The target is a START domain-containing protein from Spirotrichea.

Target sequence: MVESNLQELTSRLQSEKDWHQSAIFTEKGEILANIKAVLKPDEIQFYIKAYDDRDTTVGEGFYINDVHFDVHRFHPPLIYGRRGGPDDGEGIALCRVKPRTQVGDERYWYLLITYLLPILSAKAVPQMVKFSETYRKNNNLYHYILVGNPE

Starting minibinder sequence: SRREEIIEGYLEALAEALAAYQEEGDPERGIEVLERALAQAARDGDSDDDEDPQDLRGQARDLLEFLRRRAAQ

Predicted structure:
């Protein structure tokens, strides 16, 4: 049951044709789904803690596998930015999602995406918000991960 | 508001320029759309000193340069 929910998440990520890298992870840093992303544990911890301090997040930016992205928009639950120039530009966006049903003290899961030019935040970020809202309404991902489905 | 109009103008231009490039194969039309939008936003008071809360000014400039390089090929 848990495995089939993770397969569904992976299929949902794959259906987003405009995204390049994508990952879903828990507040404890457990990766639930991953498309093309190589995420180091300290990078994941930074994404989770990024919401705690705007100045640190904007000043340091994000890293994916040691590749740096500037952060230029800090508007929780959304944090996003980009790297590169006209030939190799790549945007990054992070969305913190509060599940409709909460068990215990677990509060959030996280969606991280990147997208290559000519896809920009103006298109990709609304797609990310819609993804998170549709999943919350249709699947209680956080609930499934925390409590699991009975088998 | 004036700020909302500037934001909407950038969003419309980005969508139109992307469609011109990807669906029509016409980077030159995309360039024209973005140049017009940047000029109009500037006439409406948008400047680098103002907040760019969704980085729309930056996105318009990046896409414009991307399209210029594609049109030069």
């Amino acid at each position: 049951m848990v495995e089939s929910n993770l397969q569904e998440l992976t299929s949902r990520l794959q259906s987003e044709k405009d995204w390049h890298q994508s990952a879903i992870f828990t507040e404890k840093g457990e990766i639930l789904a991953n498309i093309k992303a190589v995420l180091k544990p300290d990078e994941i911890q930074f994404y989770i803690k990024a919401y705690d301090d705007r100045d640190t997040t904007v000043g340091e930016g994000f890293y994916i596998n040691d590749v740096h992205f500037d952060v230029h928009r800090f508007h929780p639950p959304l944090i996003y930015g980009r790297r590169g120039g006209p030939d190799d530009g790549e945007g990054i966006a992070l969305c913190r999602v509060k599940p409709r049903t909460q068990v215990g003290d677990e509060r959030y899961w996280y969606l991280l995406i990147t997208y290559l030019l000519p896809i920009l935040s103006a298109k990709a970020v609304p797609q990310m918000v819609k993804f998170s809202e549709t999943y919350r309404k249709n699947n209680n991902l956080y609930h499934y991960i925390l409590v699991g489905n009975p088998e | 508001s004036r700020r909302e109009e500037i934001i909407e103008g950038y969003l419309e231009a980005l969508a139109e320029a992307l469609a011109a490039y990807q669906e029509e194969g016409d980077p030159e039309r995309g360039i024209e759309v973005l140049e017009r939008a940047l000029a109009q936003a500037a006439r409406d008071g948008d400047s680098d000193d103002d907040e760019d809360p969704q980085d729309l000014r930056g996105q318009a400039r990046d896409l414009l340069e991307f399209l210029r390089r594609r049109a030069a090929q």

Every structure and binding outcome described here comes from computational prediction, and none has been measured.

The first step gives the binder phenylalanine in place of Leu56, asparagine in place of Glu65 and glutamate in place of Arg70, all in helix 3. Leu56 and Arg70 graze target Ala122 and Asp87, respectively, while Glu65 rests on target Pro86. Carrying these changes, the binder is predicted to bind much as the starting design does. Phe56 settles on target Ala122, but the pose shifts and binder Asp55 loses its salt bridge to target Arg82, so gains and losses may cancel.

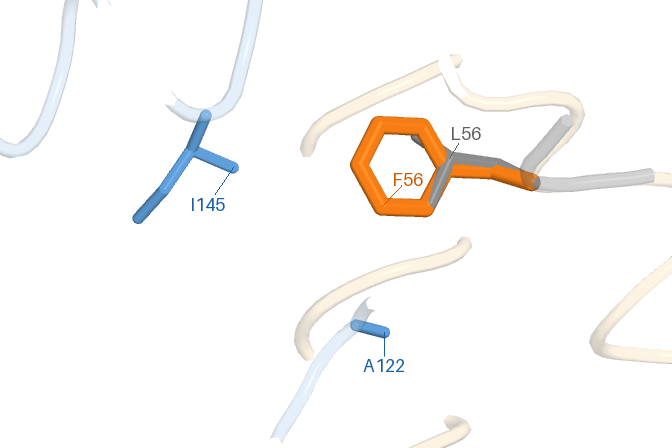
Phenylalanine (new, orange) in place of Leu56 (old, gray) near target Ala122 and Ile145 (blue), with the old binder overlaid on the new pose. In every panel, a dashed line is a polar contact in that particular model; the description keeps to bonds found in a majority of the models.

The next step puts valine in place of both Gln59 and Phe66 in helix 3. Gln59 lies against target Leu120, Ser121 and Ala122, hydrogen-bonding to the backbone of the latter two, and Phe66 covers target Leu117 and Pro118. The pair is a predicted setback. No reliable pose emerges, perhaps because valine offers neither glutamine's hydrogen bonds nor phenylalanine's broad surface.

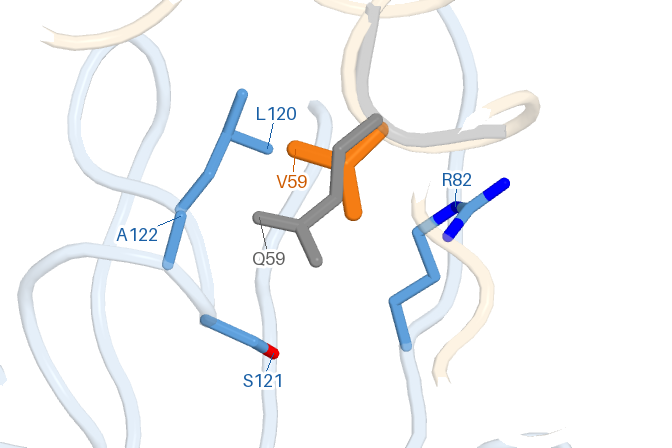
Valine in place of Gln59, overlaid on the earlier pose, with target Arg82, Leu120, Ser121 and Ala122.

Tyrosine in place of Asp55 comes with leucine in place of Gln59. Besides its salt bridge, the loop residue Asp55 contacts target His72. With these changes, predicted binding falls sharply. The binder cannot be placed with confidence, plausibly because two polar anchors are removed together.

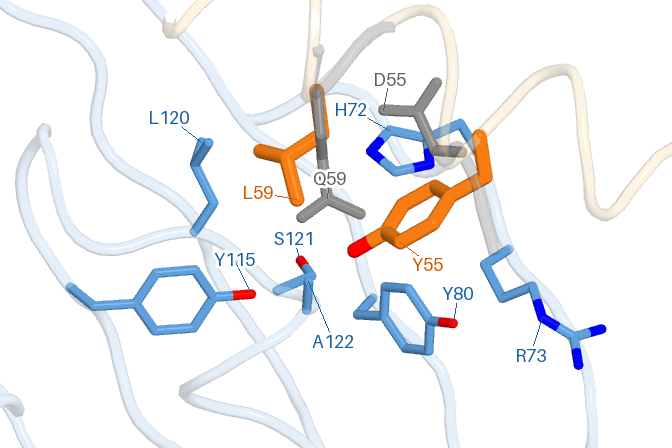
Tyrosine in place of Asp55 and leucine in place of Gln59, overlaid on the earlier pose near target His72 and Ser121.

Tryptophan in place of Phe66 enlarges the ring over target Leu117 and Pro118. Carrying it, the binder is expected to bind about as before. Tryptophan keeps both contacts, suggesting that the patch accepts a larger ring without rewarding it. The starting design remains the best design so far.

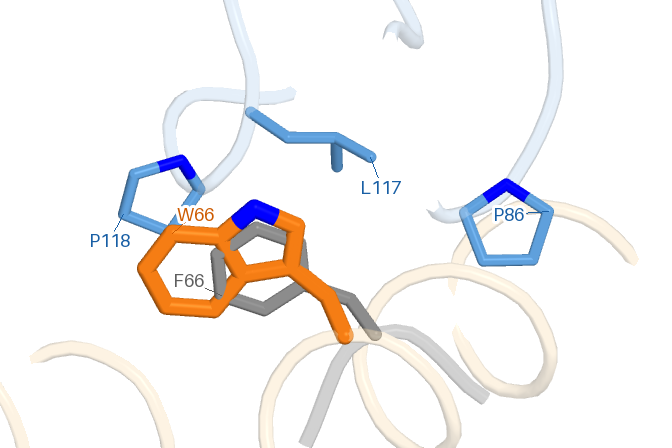
Tryptophan in place of Phe66, beside target Pro86, Leu117 and Pro118.

Phenylalanine in place of Tyr21, in helix 1, is paired with alanine in place of Glu65. The old residues touch target Pro118 and Pro86, respectively. The pair is a predicted improvement and is carried forward. Both contacts persist, and less polar side chains may suit these prolines, although neither change can be credited alone.

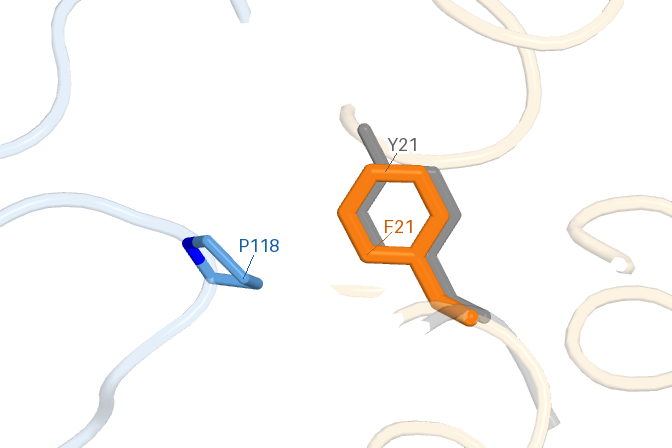
Phenylalanine in place of Tyr21, beside target Pro118.

Helix 3 next takes asparagine in place of Gly58, aspartate in place of Gln59 and glutamine in place of Leu63. Gly58 brushes target Arg82, Gln59 bonds to the target backbone, and Leu63 sits on target Pro118 and Leu120. With this set, computed binding drops steeply. No dependable pose results. Aspartate may be unable to reproduce the backbone bonds, and glutamine brings polarity to a nonpolar patch.

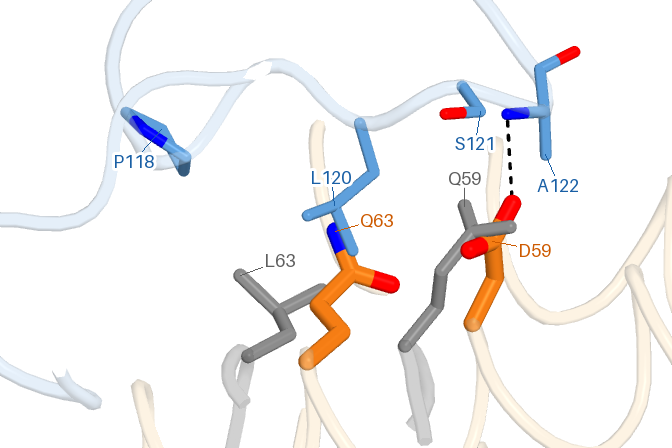
Aspartate in place of Gln59 and glutamine in place of Leu63, with target Pro118, Leu120, Ser121 and Ala122.

Leucine in place of Asp62 alters a helix 3 residue that forms a salt bridge with target Arg82. Carrying leucine, the binder is predicted to bind far more strongly than the best design so far, and the change is kept. Leu62 still touches target Arg82 and also reaches target Gly85, Pro86 and Leu117. Burying this largely nonpolar surface probably outweighs the salt bridge, whose charged partners must shed water to pair.

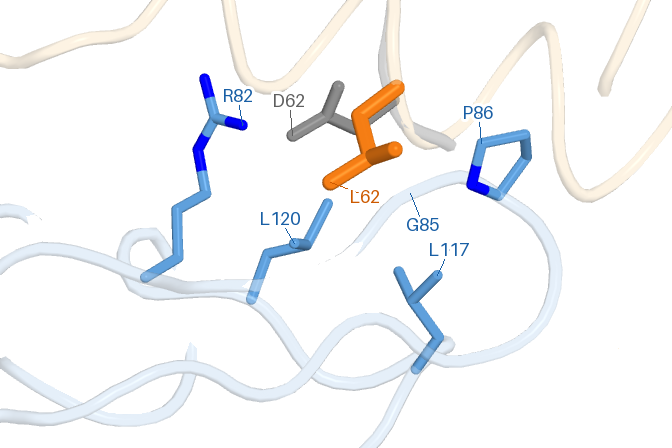
Leucine in place of Asp62, among target Arg82, Gly85, Pro86, Leu117 and Leu120.

The following step combines tyrosine in place of Phe21, arginine in place of Gln54 and lysine in place of Arg70. Phe21 meets target Pro118, the loop residue Gln54 meets target Arg73, and Arg70 has no lasting contact. The combination is a modelled improvement and becomes the best design so far. Tyr21 keeps the proline contact, Lys70 stays free, and Arg54 lies against target Arg73 despite their like charges. Arginine side chains can stack, but the contacts do not establish the source of the gain.

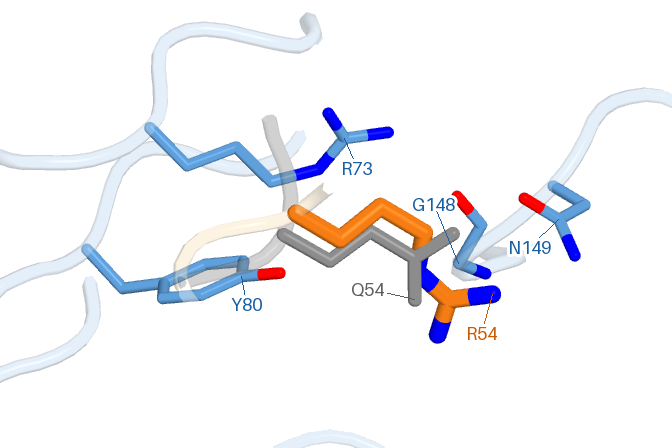
Arginine in place of Gln54, with target Arg73, Tyr80, Gly148 and Asn149.

Alanine in place of Arg43, in helix 2, accompanies phenylalanine in place of Leu63. Arg43 does not steadily engage the target, whereas Leu63 rests on target Pro118. With these changes, predicted binding stays put, and neither is kept. Phe63 also reaches target Leu120, but binder Arg3 comes near target Arg73, where repulsion may offset the added packing.

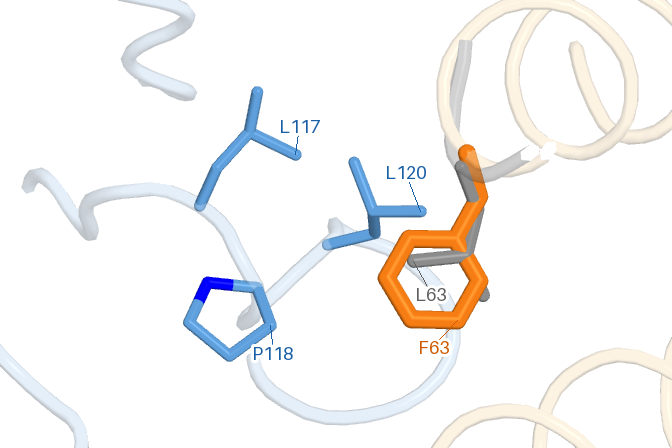
Phenylalanine in place of Leu63, beside target Leu117, Pro118 and Leu120.

Methionine in place of Leu11, in helix 1, is joined by isoleucine in place of Leu63. Leu11 only skims target Ala122, while Leu63 contacts target Pro118. Carrying both, the binder is predicted to bind far more weakly than the best design so far. Met11 lies on target Ala122, Ile63 meets target Pro118 and Leu120, and binder Gln59 trades packing on target Ser121 for a hydrogen bond. A disturbed fit around Gln59 or isoleucine's lower preference for helices may contribute.

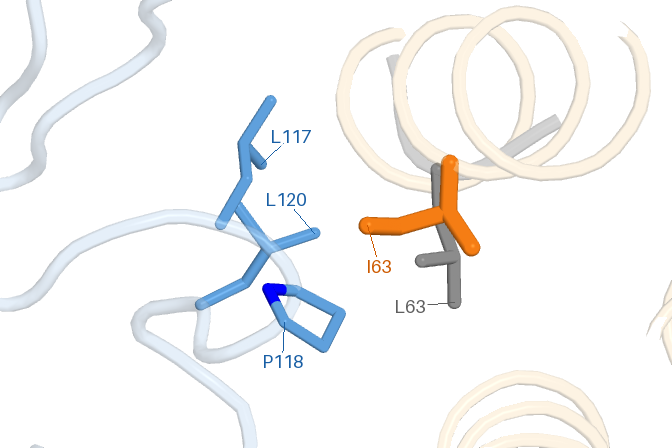
Isoleucine in place of Leu63, beside target Leu117, Pro118 and Leu120.

Glutamine in place of Glu51 neutralizes a loop residue with no persistent target contact. The change is a wash in the predictions and is set aside. Gln51 finds no partner either, so this charge probably matters little.

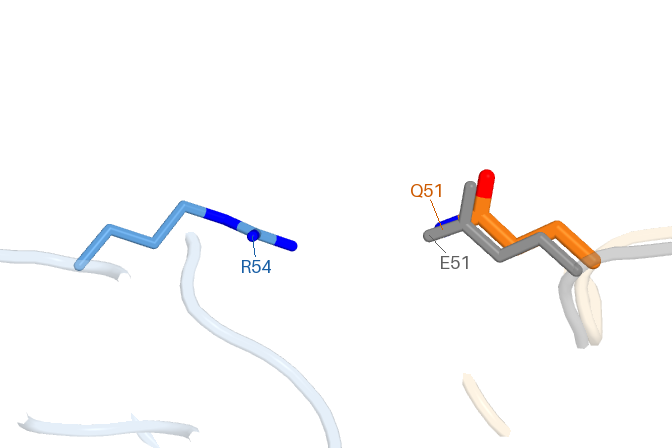
Glutamine in place of binder Glu51, with the target's own Arg54.

Threonine in place of Ser47 comes with serine in place of Gly58. The loop residue Ser47 has no stable contact, and Gly58 just reaches target Arg82. With this pair, modelled binding holds level, and the best design so far stands. Ser58 is as marginal a contact as glycine, and binder Asp55 loses a hydrogen bond to target His72 at no evident cost.

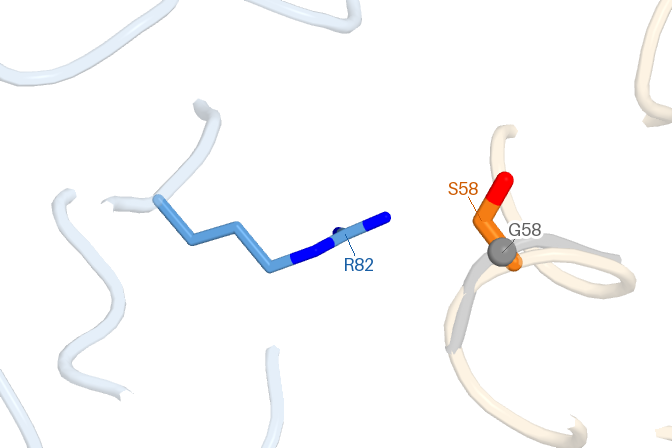
Serine in place of Gly58, near target Arg82.

Leucine in place of binder Arg54 removes the positive charge lying against target Arg73. Carrying it, the binder is expected to bind more weakly than the best design so far. Leu54 still touches that arginine, which suggests that nonpolar contact alone does not replace what the longer, charged side chain provides.

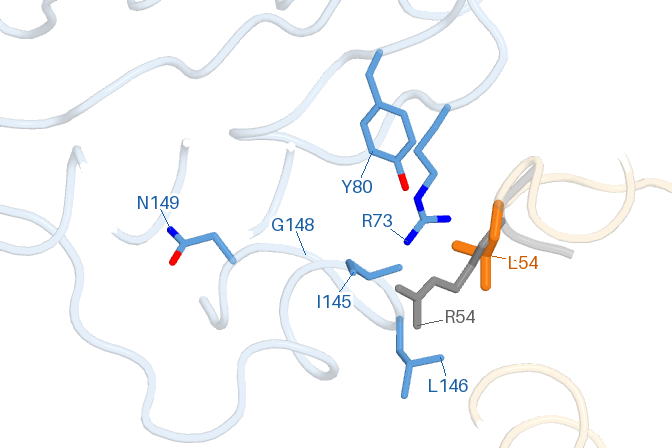
Leucine in place of Arg54, near target Arg73, Tyr80, Ile145 and Leu146.

Methionine in place of binder Arg54 gives the same neighbor of target Arg73 a flexible, uncharged side chain. The change is a computed setback. Met54 leaves that arginine for target Ile145 and Leu146, and the new packing apparently fails to compensate.

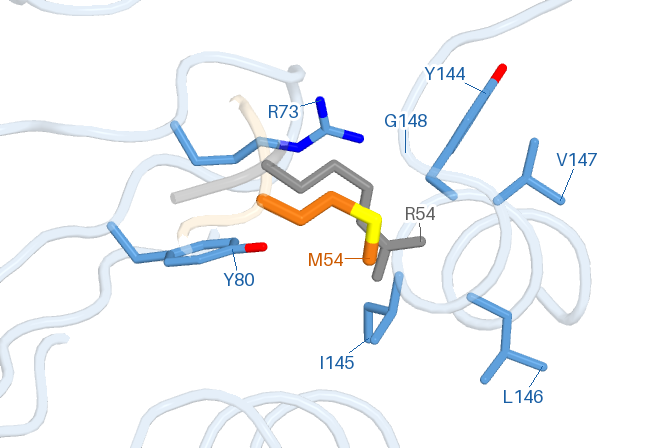
Methionine in place of Arg54, near target Arg73, Tyr80, Ile145 and Leu146.

Another step brings methionine in place of Ile7, serine in place of Gly58 and phenylalanine in place of Leu63. Ile7, in helix 1, has no regular contact, Gly58 grazes target Arg82, and Leu63 touches target Pro118. With these changes, predicted binding goes down. Met7 stays free and Phe63 adds target Leu120, but binder Leu62 loses target Leu117. That loss may matter, though it cannot be assigned to any single change.

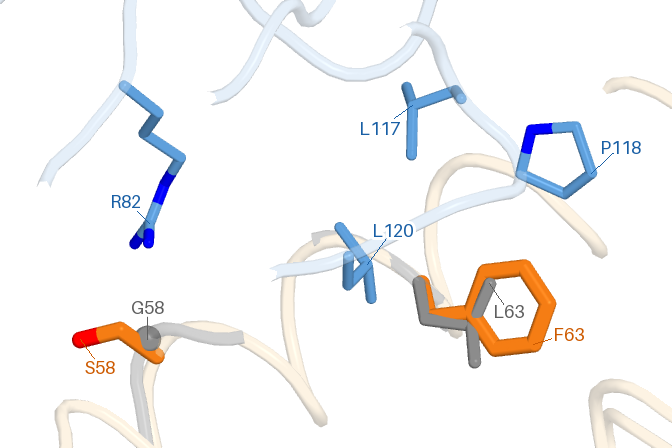
Serine in place of Gly58 and phenylalanine in place of Leu63, with target Arg82, Leu117, Pro118 and Leu120.

Methionine in place of Tyr21 is combined with histidine in place of Arg54 and isoleucine in place of Leu56. The old residues touch target Pro118, Arg73 and, faintly, Ala122, respectively. Carrying this set, the binder is predicted to bind far more weakly than the best design so far. His54 stays on target Arg73, but Met21 and Ile56 make no lasting contact. Losing both the ring at position 21 and the arginine at 54 may explain the drop.

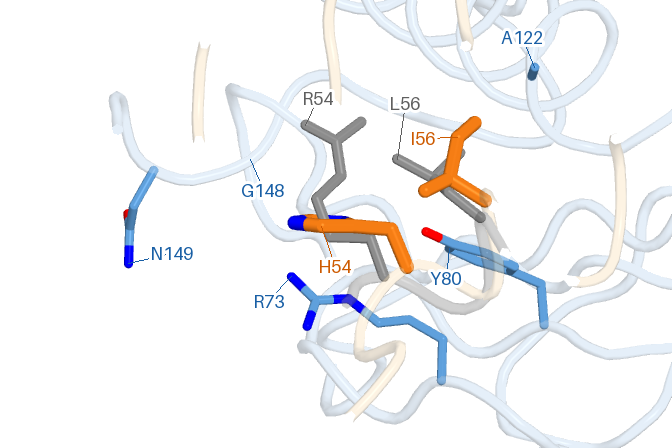
Histidine in place of Arg54 and isoleucine in place of Leu56, near target Arg73, Tyr80 and Ala122.

The best design overall is predicted to bind far better than the start, with a confidently modelled interface. It has arginine in place of Gln54, leucine in place of Asp62, alanine in place of Glu65 and lysine in place of Arg70.

Final sequence: SRREEIIEGYLEALAEALAAYQEEGDPERGIEVLERALAQAARDGDSDDDEDPRDLRGQARLLLAFLRRKAAQ

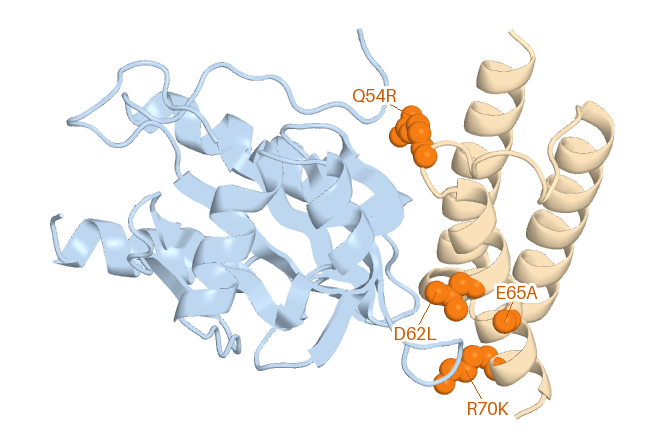
The final complex, with the target pale blue, the binder pale orange and side chains that differ from the start as orange spheres.

The predictions favor a binder that covers target Pro86, Leu117 and Pro118 with largely nonpolar side chains. Leucine at binder position 62 has the clearest support. Around it lie Leu18, Leu63, Ala65 and aromatic rings at 21 and 66, where tyrosine or phenylalanine serves at the former and phenylalanine or tryptophan at the latter. The favored polar contacts join binder Gln59 to the backbone of target Ser121 and Ala122, binder Asp55 to target His72 and Arg82, and binder Arg69 to target Asp87.

At binder position 54, the predictions prefer arginine to leucine or methionine despite the nearby target Arg73. They disfavor every variant that replaces Gln59, as well as those with glutamine or isoleucine at 63 or methionine at 21, although each of these carries other changes too. Extra bulk at 63 or 66 shows no predicted benefit.